Engineer: The target is YdeR, an uncharacterized fimbrial-like protein from Escherichia coli: ADVTITVNGRVVAKPCTIQTKEANVNLGDLYTRNLQQPGSASGWHNITLSLTDCPVETSAVTAIVTGSTDNTGYYKNEGTAENIQIELRDDQDAALKNGDSKTVIVDEITRNAQFPLKARAITVNGNASQGTIEALINVIYTWQ

The starting design is a 64-residue minibinder: SAKLKLTKKQLKEFIRTIEEIREAIQNRMIAIAEEAKNGAPNATELLKFLQDLFMGLSFEAEVV

This is the structural model for those sequences.
């Protein structure tokens, strides 16, 4: 819920407006010829998380990512393809696994915060089957 | 949202209390995320609940 604090006729603090509450990673049908060797991966798909209208006293936003994982530690494929996982990284190539977080600075002029992320299919154990690839990655925000 | 009539002293104290609660919520969210890295269940549900609490702390005040 949006909240507003007014002190002496001015807003003291309110939350940023959350534009992206989840990353719906849907990589569609995958061509598995290139996903037979352990550690093979698809190309990257860009996903941008965003918040808007951050108040002037808010300088940084932290996004915490969560999702179902399998025994590899990557995100579990909720689609039909077997032996496949979903990997999420930030724009600095840092992994964003279940429970990981990333902090970005709020743009001083626009009052927006953006997280340019990327996702791909990866087969840790190899021998990915044909099928659909999708995962729901939840994004939970807090800010400073 | 509640609209309150507060003295300057009461307003300062109330703001301090809200900020302390927000900090406590934030610290708990960080702890839950760390436990999720270690396989603890229910992290998403708990984090969403705490995010809603964090975002729901608000008031409007008139200084009297």
């Amino acid at each position: 819920a949006d909240v507003t604090i007014t002190v002496n006729g001015r807003v003291v603090a309110k939350p940023c407006t959350i534009q992206t509450k989840e990353a719906n990673v849907n990589l569609g049908d995958l061509y598995t010829r290139n996903l037979q060797q352990p550690g093979s991966a698809s190309g990257w798909h860009n996903i941008t998380l965003s918040l808007t209208d951050c108040p002037v006293e808010t300088s940084a936003v932290t996004a915490i990512v969560t999702g179902s994982t399998d025994n590899t530690g990557y995100y579990k494929n909720e689609g039909t393809a077997e032996n496949i996982q979903i990997e999420l990284r930030d724009d600095q190539d840092a992994a964003l696994k279940n429970g990981d977080s990333k902090t970005v600075i709020v743009d001083e002029i626009t009052r927006n915060a953006q997280f340019p992320l990327k996702a791909r299919a990866i087969t840790v154990n190899g021998n990915a089957s044909q099928g659909t690839i999708e995962a729901l990655i939840n994004v939970i925000y807090t800010w400073q | 949202s509640a609209k309150l009539k507060l003295t300057k002293k009461q307003l300062k104290e109330f703001i301090r209390t809200i900020e302390e609660i927000r900090e406590a919520i934030q610290n708990r969210m960080i702890a839950i995320a760390e436990e999720a890295k270690n396989g603890a269940p229910n992290a998403t549900e708990l984090l969403k609940f705490l995010q809603d609490l964090f975002m729901g702390l608000s008031f409007e005040a008139e200084v009297v």

Where do they meet?

Analyst: The binder's two helices lie across target strand residues Ile64, Thr66 and Asn138 through Thr142, reaching target loops at Pro15, Asp100 and Trp143. All structures and binding outcomes here are predicted, not measured.

Engineer: In helix 2, binder Gln51 touches target Ile140 and hydrogen-bonds to the Tyr141 backbone. Binder Ala36 and Val63 only graze the target, and Ser58 has no steady partner. Would A36I+Q51W+S58M+V63T be a step backward?

Analyst: Yes, predicted binding worsens greatly, and no reliable pose emerges. Tryptophan may not fit where glutamine bonds, but the four substitutions cannot be separated.

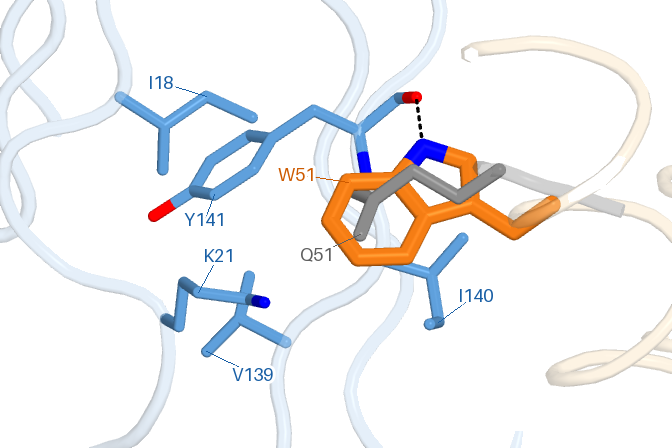
Q51W near target Ile18, Ile140 and Tyr141, with the old side chain gray, the new one orange and target residues blue. These views use one predicted model apiece and draw its polar contacts as dashes; the text goes by what most predictions agree on, which may be fewer bonds.

Engineer: Binder Gln26, in helix 1, hydrogen-bonds to target Thr142 and the Trp143 backbone, while binder Ala2 and Phe59 lack steady contacts. Is A2S+Q26N+F59Y predicted to bind more strongly?

Analyst: No, it appears comparable. The shorter amide keeps both bonds, which may explain the tie. Binder Tyr59 gains a backbone bond with target Ala13.

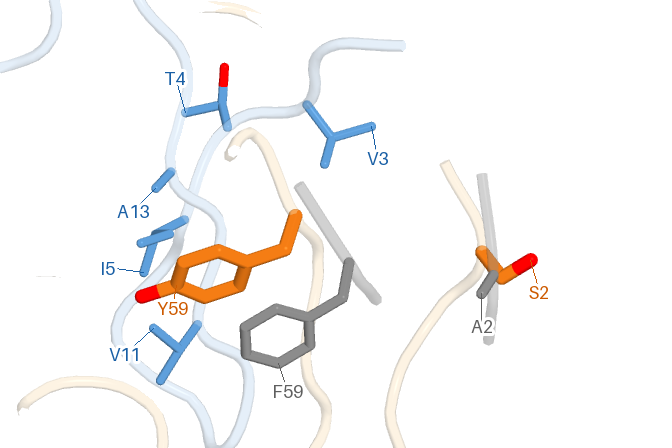
F59Y and A2S near target Val3, Ile5, Val11 and Ala13.

Engineer: Q26S+Q51Y+F59V replaces both hydrogen-bonding glutamines and the unengaged phenylalanine in strand 2. Better, worse or tie?

Analyst: Far worse in prediction, with no dependable placement. A bulky ring replacing binder Gln51 is again a suspect, though not isolated.

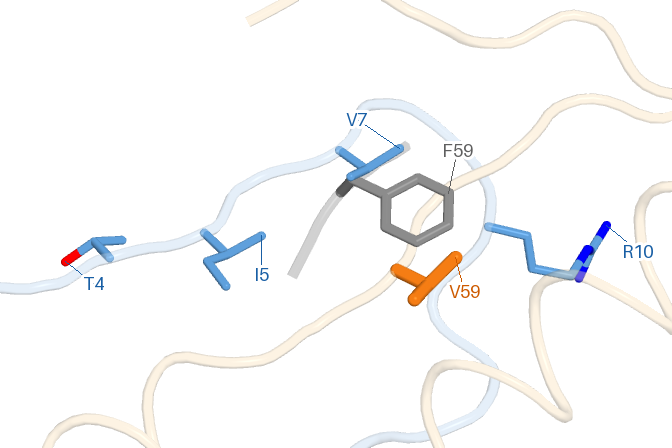
F59V near target Thr4, Ile5, Val7 and Arg10.

Engineer: Q26N+A40G+G56S shortens the glutamine facing target Thr142 and changes loop and helix 2 positions without lasting contacts. Would it set the binder back?

Analyst: Yes, predicted binding slips slightly. Binder Asn26 still bonds to target Thr142 but misses the Trp143 backbone. It keeps both in the earlier variant, so asparagine alone may not be responsible.

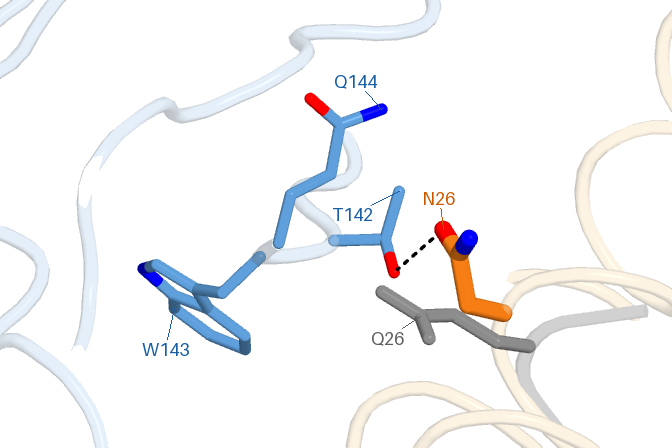
Q26N beside target Thr142, Trp143 and Gln144.

Engineer: Binder Arg28, in helix 1, has no regular target partner. Is R28E expected to bind more strongly?

Analyst: No, about equally. Glutamate also stays out of contact, probably why the charge reversal is tolerated.

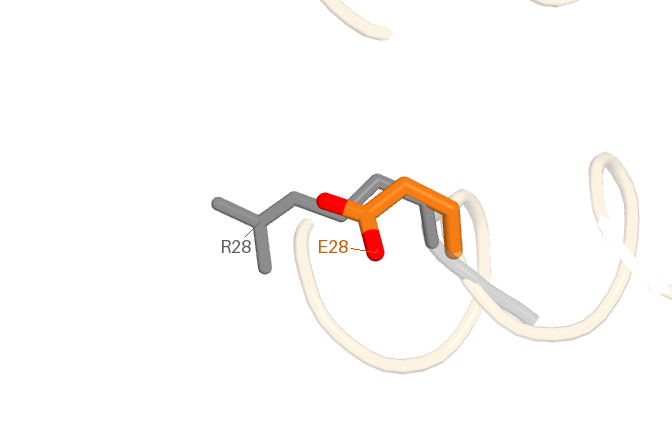
R28E, with no target residue close enough to draw.

Engineer: Binder Met55, in helix 2, rests against target Pro15, Ile18 and Trp143. Binder Ala40 and Ala61 are unengaged. How would you tag A40G+M55Q+A61I?

Analyst: Much worse, with no credible predicted complex. Polar glutamine plausibly suits that hydrophobic patch poorly, although the other substitutions may contribute.

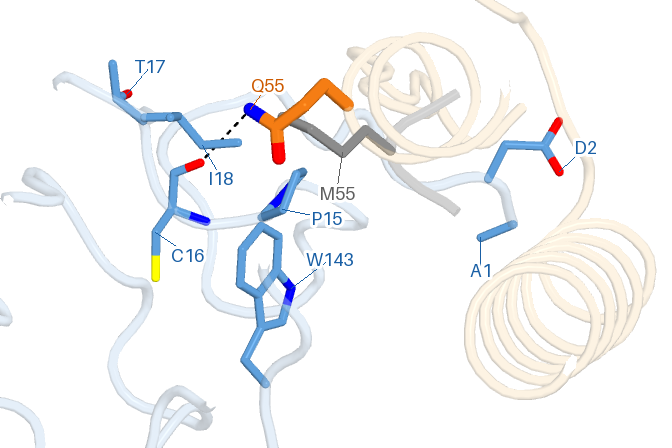
M55Q near target Pro15, Ile18 and Trp143.

Engineer: Binder Arg22, in helix 1, just brushes target Ala13. Would R22V be a step backward?

Analyst: Yes, modelled binding worsens. Valine finds no partner, and binder Gln26 loses its packing against target Thr142. Other contacts form elsewhere, leaving the cause unclear.

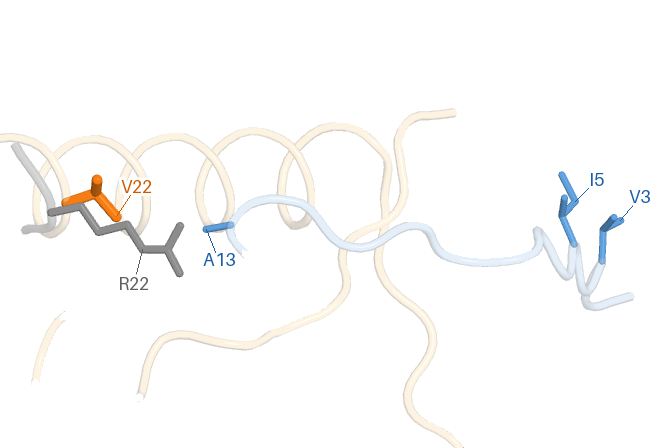
R22V near target Val3, Ile5 and Ala13.

Engineer: Binder Thr44 hydrogen-bonds to target Thr66 and touches Asn138. T44L+Q51Y+M55Y+G56W changes it, the helix 2 contacts to target Tyr141 and Pro15, and an unengaged glycine. Is stronger binding predicted?

Analyst: No, it appears far weaker, without a trustworthy pose. Three added rings may crowd the interface, and leucine cannot supply threonine's hydrogen bond.

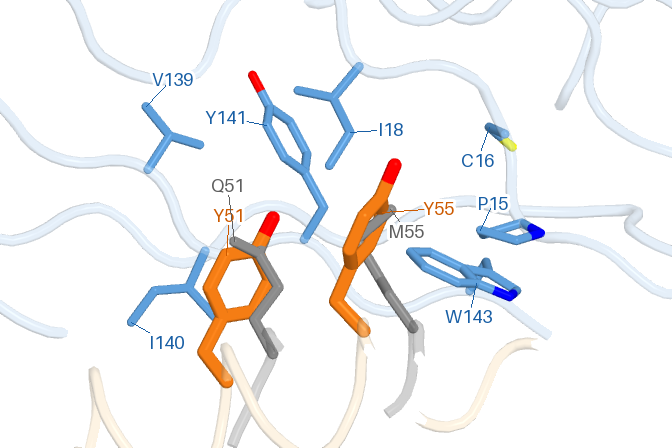
M55Y and Q51Y near target Pro15, Ile18, Ile140, Tyr141 and Trp143.

Engineer: F59Y alone adds a hydroxyl to the unengaged ring in strand 2. Better, worse or tie?

Analyst: Worse, by prediction. Binder Tyr59 forms backbone bonds with target Val3 and Ile5 and touches Val12 and Ala13. These added contacts do not explain the decline.

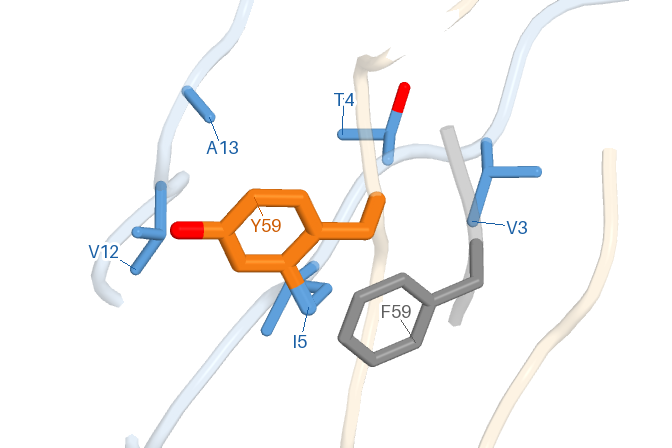
F59Y near target Val3, Ile5, Val12 and Ala13.

Engineer: Binder Phe54, in helix 2, leans on target Trp143. Would F54Y lose ground?

Analyst: Yes, predicted binding weakens. Tyrosine hydrogen-bonds to target Asp2 and the Trp143 backbone, but binder Gln26 and Met29 stop packing against target Thr142. Accommodating the hydroxyl may unsettle helix 1.

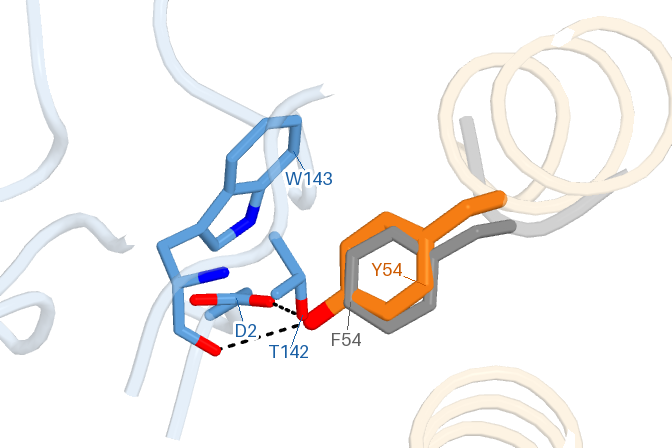
F54Y beside target Asp2, Thr142 and Trp143.

Engineer: E19R+F54L+F59Y changes that same neighbor of target Trp143, plus unengaged positions in helix 1 and strand 2. Is it predicted to bind more strongly than the start?

Analyst: Yes, it appears to, and becomes the running best. Binder Leu54 touches target Thr142 and Trp143, binder Tyr59 pairs backbones with target Ala13, and binder Arg19 has no steady contact. Leucine may fit better than a ring, but its share is not isolated.

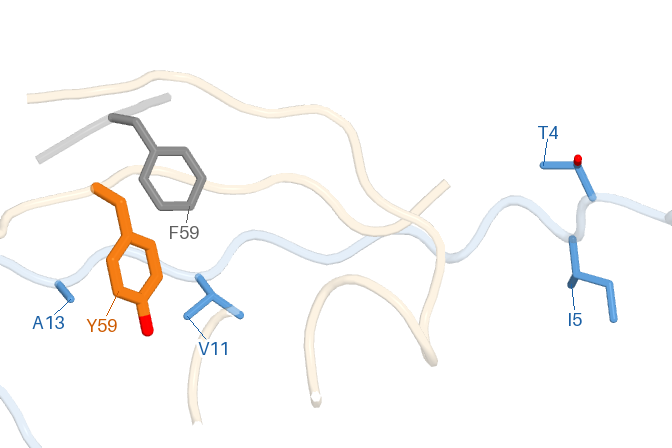
F59Y near target Ile5, Val11 and Ala13.

Engineer: Binder Ile30, in helix 1, scarcely reaches target Thr62 and Ile64. How would you tag I30F on the new running best?

Analyst: Better in prediction, and carried forward. Phenylalanine lies against target Thr62, Ile64 and Thr142, suggesting that the larger ring fills space isoleucine leaves open.

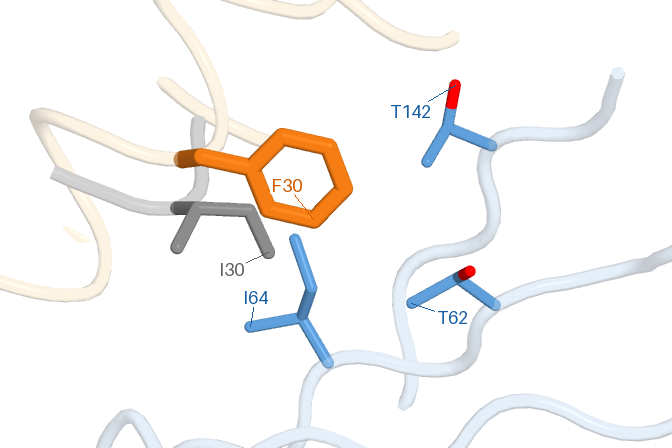
I30F beside target Thr62, Ile64 and Thr142.

Engineer: Binder Gln26 bonds to target Thr142 and Trp143, and binder loop residue Ser58 now touches target Lys14. Binder Glu23 and Leu46, on the helices, lack partners. Would E23R+Q26S+L46R+S58M be a step backward?

Analyst: No, the prediction is more like standing still. Binder Arg23 and Ser26 reach target Gln144, binder Met58 adds target Pro15, and binder Arg46 stays unengaged. The new contacts bring no net gain, so the running best stays.

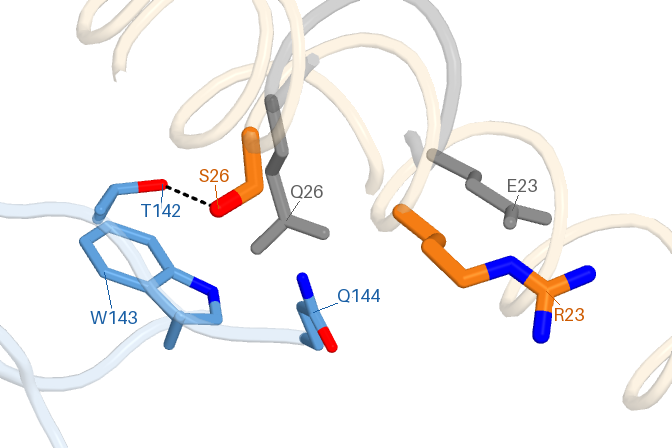
Q26S and E23R near target Thr142, Trp143 and Gln144.

Engineer: In the running best, binder Arg22 and Gln26 both bond to the target's Trp143 backbone, while binder Tyr59 only skims target Val11 and Val12. Is R22Q+Q26N+Y59F predicted to bind more strongly?

Analyst: No, it appears comparable. Binder Gln22 loses contact, but Asn26 preserves its position's bonds and Phe59 pairs with target Ala13, perhaps compensating. That backbone pairing needs no hydroxyl.

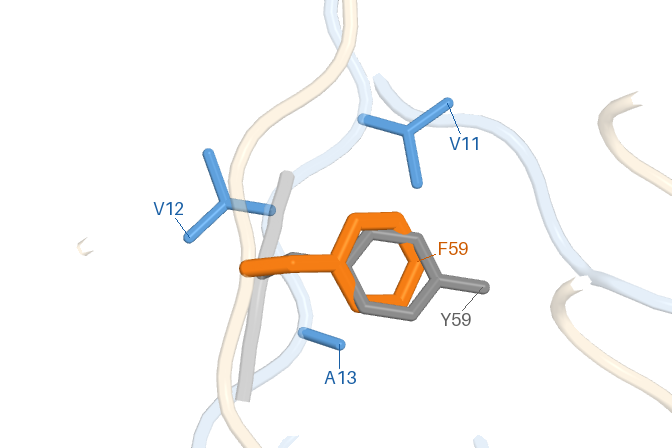
Y59F beside target Val11, Val12 and Ala13.

Engineer: S58M alone replaces the loop serine touching target Lys14. Better, worse or tie?

Analyst: A predicted tie. Methionine touches target Pro15 instead, apparently an even trade.

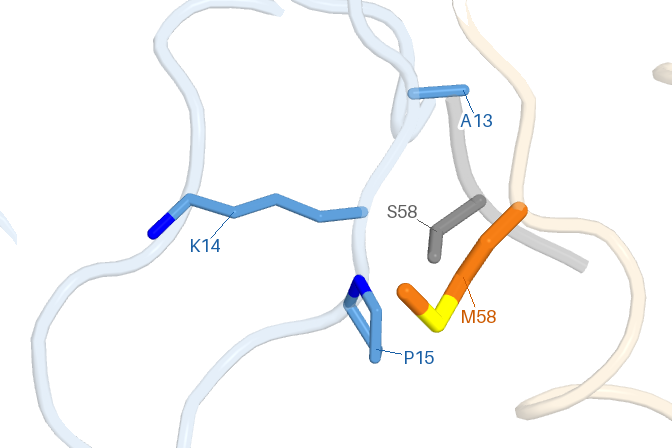
S58M near target Ala13, Lys14 and Pro15.

Engineer: K3I+E23R+Q26S+S58M changes the binder's unengaged Lys3 and Glu23, along with the glutamine bonded to target Thr142 and the serine beside target Lys14. Would it be a step backward?

Analyst: No, a predicted step forward, and the new running best. Binder Ser26 hydrogen-bonds to target Thr142 and Gln144, and binder Arg22 and Asn27 also engage the latter. Binder Met58 covers target Lys14 and Pro15, while binder Ile3 and Arg23 graze target Arg10 and Gln144, respectively. The similar variant that ties has L46R instead of K3I, so removing a positive loop charge near target Arg10 may help, as may keeping binder Leu46.

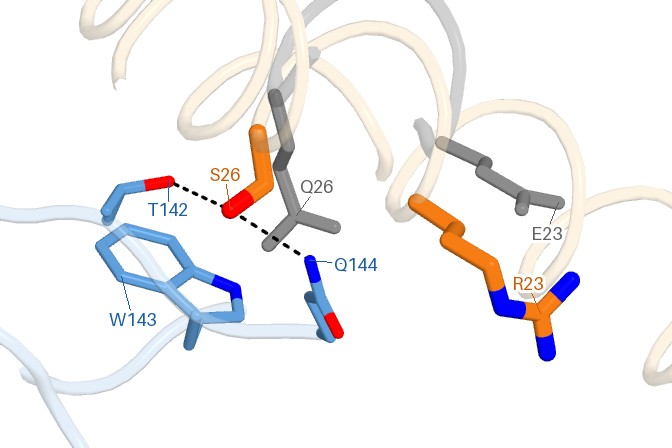
Q26S and E23R beside target Thr142, Trp143 and Gln144.

Engineer: Binder Lys37 and Glu60 form salt bridges with target Asp100 and Arg10, respectively. Binder Leu47 touches target Ile64 and Ile140, and binder Arg22 meets target Trp143 and Gln144. Is R22L+K37H+L47V+E60Y expected to bind more strongly?

Analyst: No, it appears far weaker, and its placement is uncertain. Removing both charge pairs and shortening a hydrophobic contact could explain that, though no single substitution can be blamed.

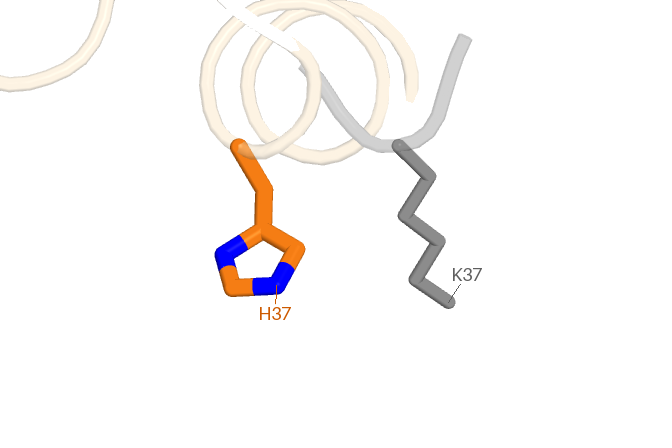
K37H, with the old binder laid onto the new pose and no target residue close enough to draw.

Engineer: Binder Arg19, in helix 1, now rests against target Asp2. How would you tag R19K?

Analyst: A tie in prediction, so arginine stays. Lysine loses the contact, suggesting that it contributes little.

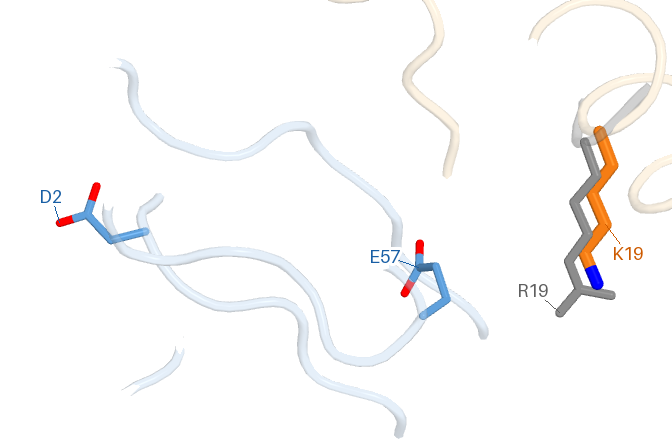
R19K near target Asp2 and Glu57.

Engineer: Which design is best overall?

Analyst: The one carrying K3I+E19R+E23R+Q26S+I30F+F54L+S58M+F59Y, which has a confidently modelled interface and is predicted to bind far better than the start: SAILKLTKKQLKEFIRTIREIRRAISNRMFAIAEEAKNGAPNATELLKFLQDLLMGLMYEAEVV

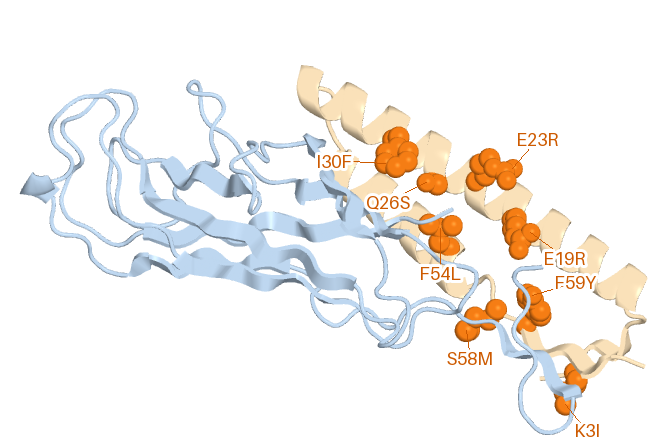
The final complex, target pale blue and binder pale orange, with side chains that differ from the start as orange spheres.

Engineer: What does this target want from a binder?

Analyst: The predictions favor a hydrophobic center: binder Phe30 against target Thr62 and Thr142, binder Leu47 against target Ile64 and Ile140, and binder Leu54 and Met55 around target Trp143. Only the ring at position 30 shows its benefit as a single substitution.

Around that center they favor polar partners: binder Ser26 for target Thr142 and Gln144, binder Thr44 for target Thr66, and binder Gln51 for the target's Tyr141 backbone. Binder Lys37 and Glu60 complement target Asp100 and Arg10, while strand 2 pairs with the backbone of target Val11 and Ala13.

They disfavor valine at binder position 22 and tyrosine at 54, and F59Y alone weakens the start. On the less direct evidence of combined substitutions, they also argue against rings at 51, glutamine or tyrosine at 55, and removing both salt bridges.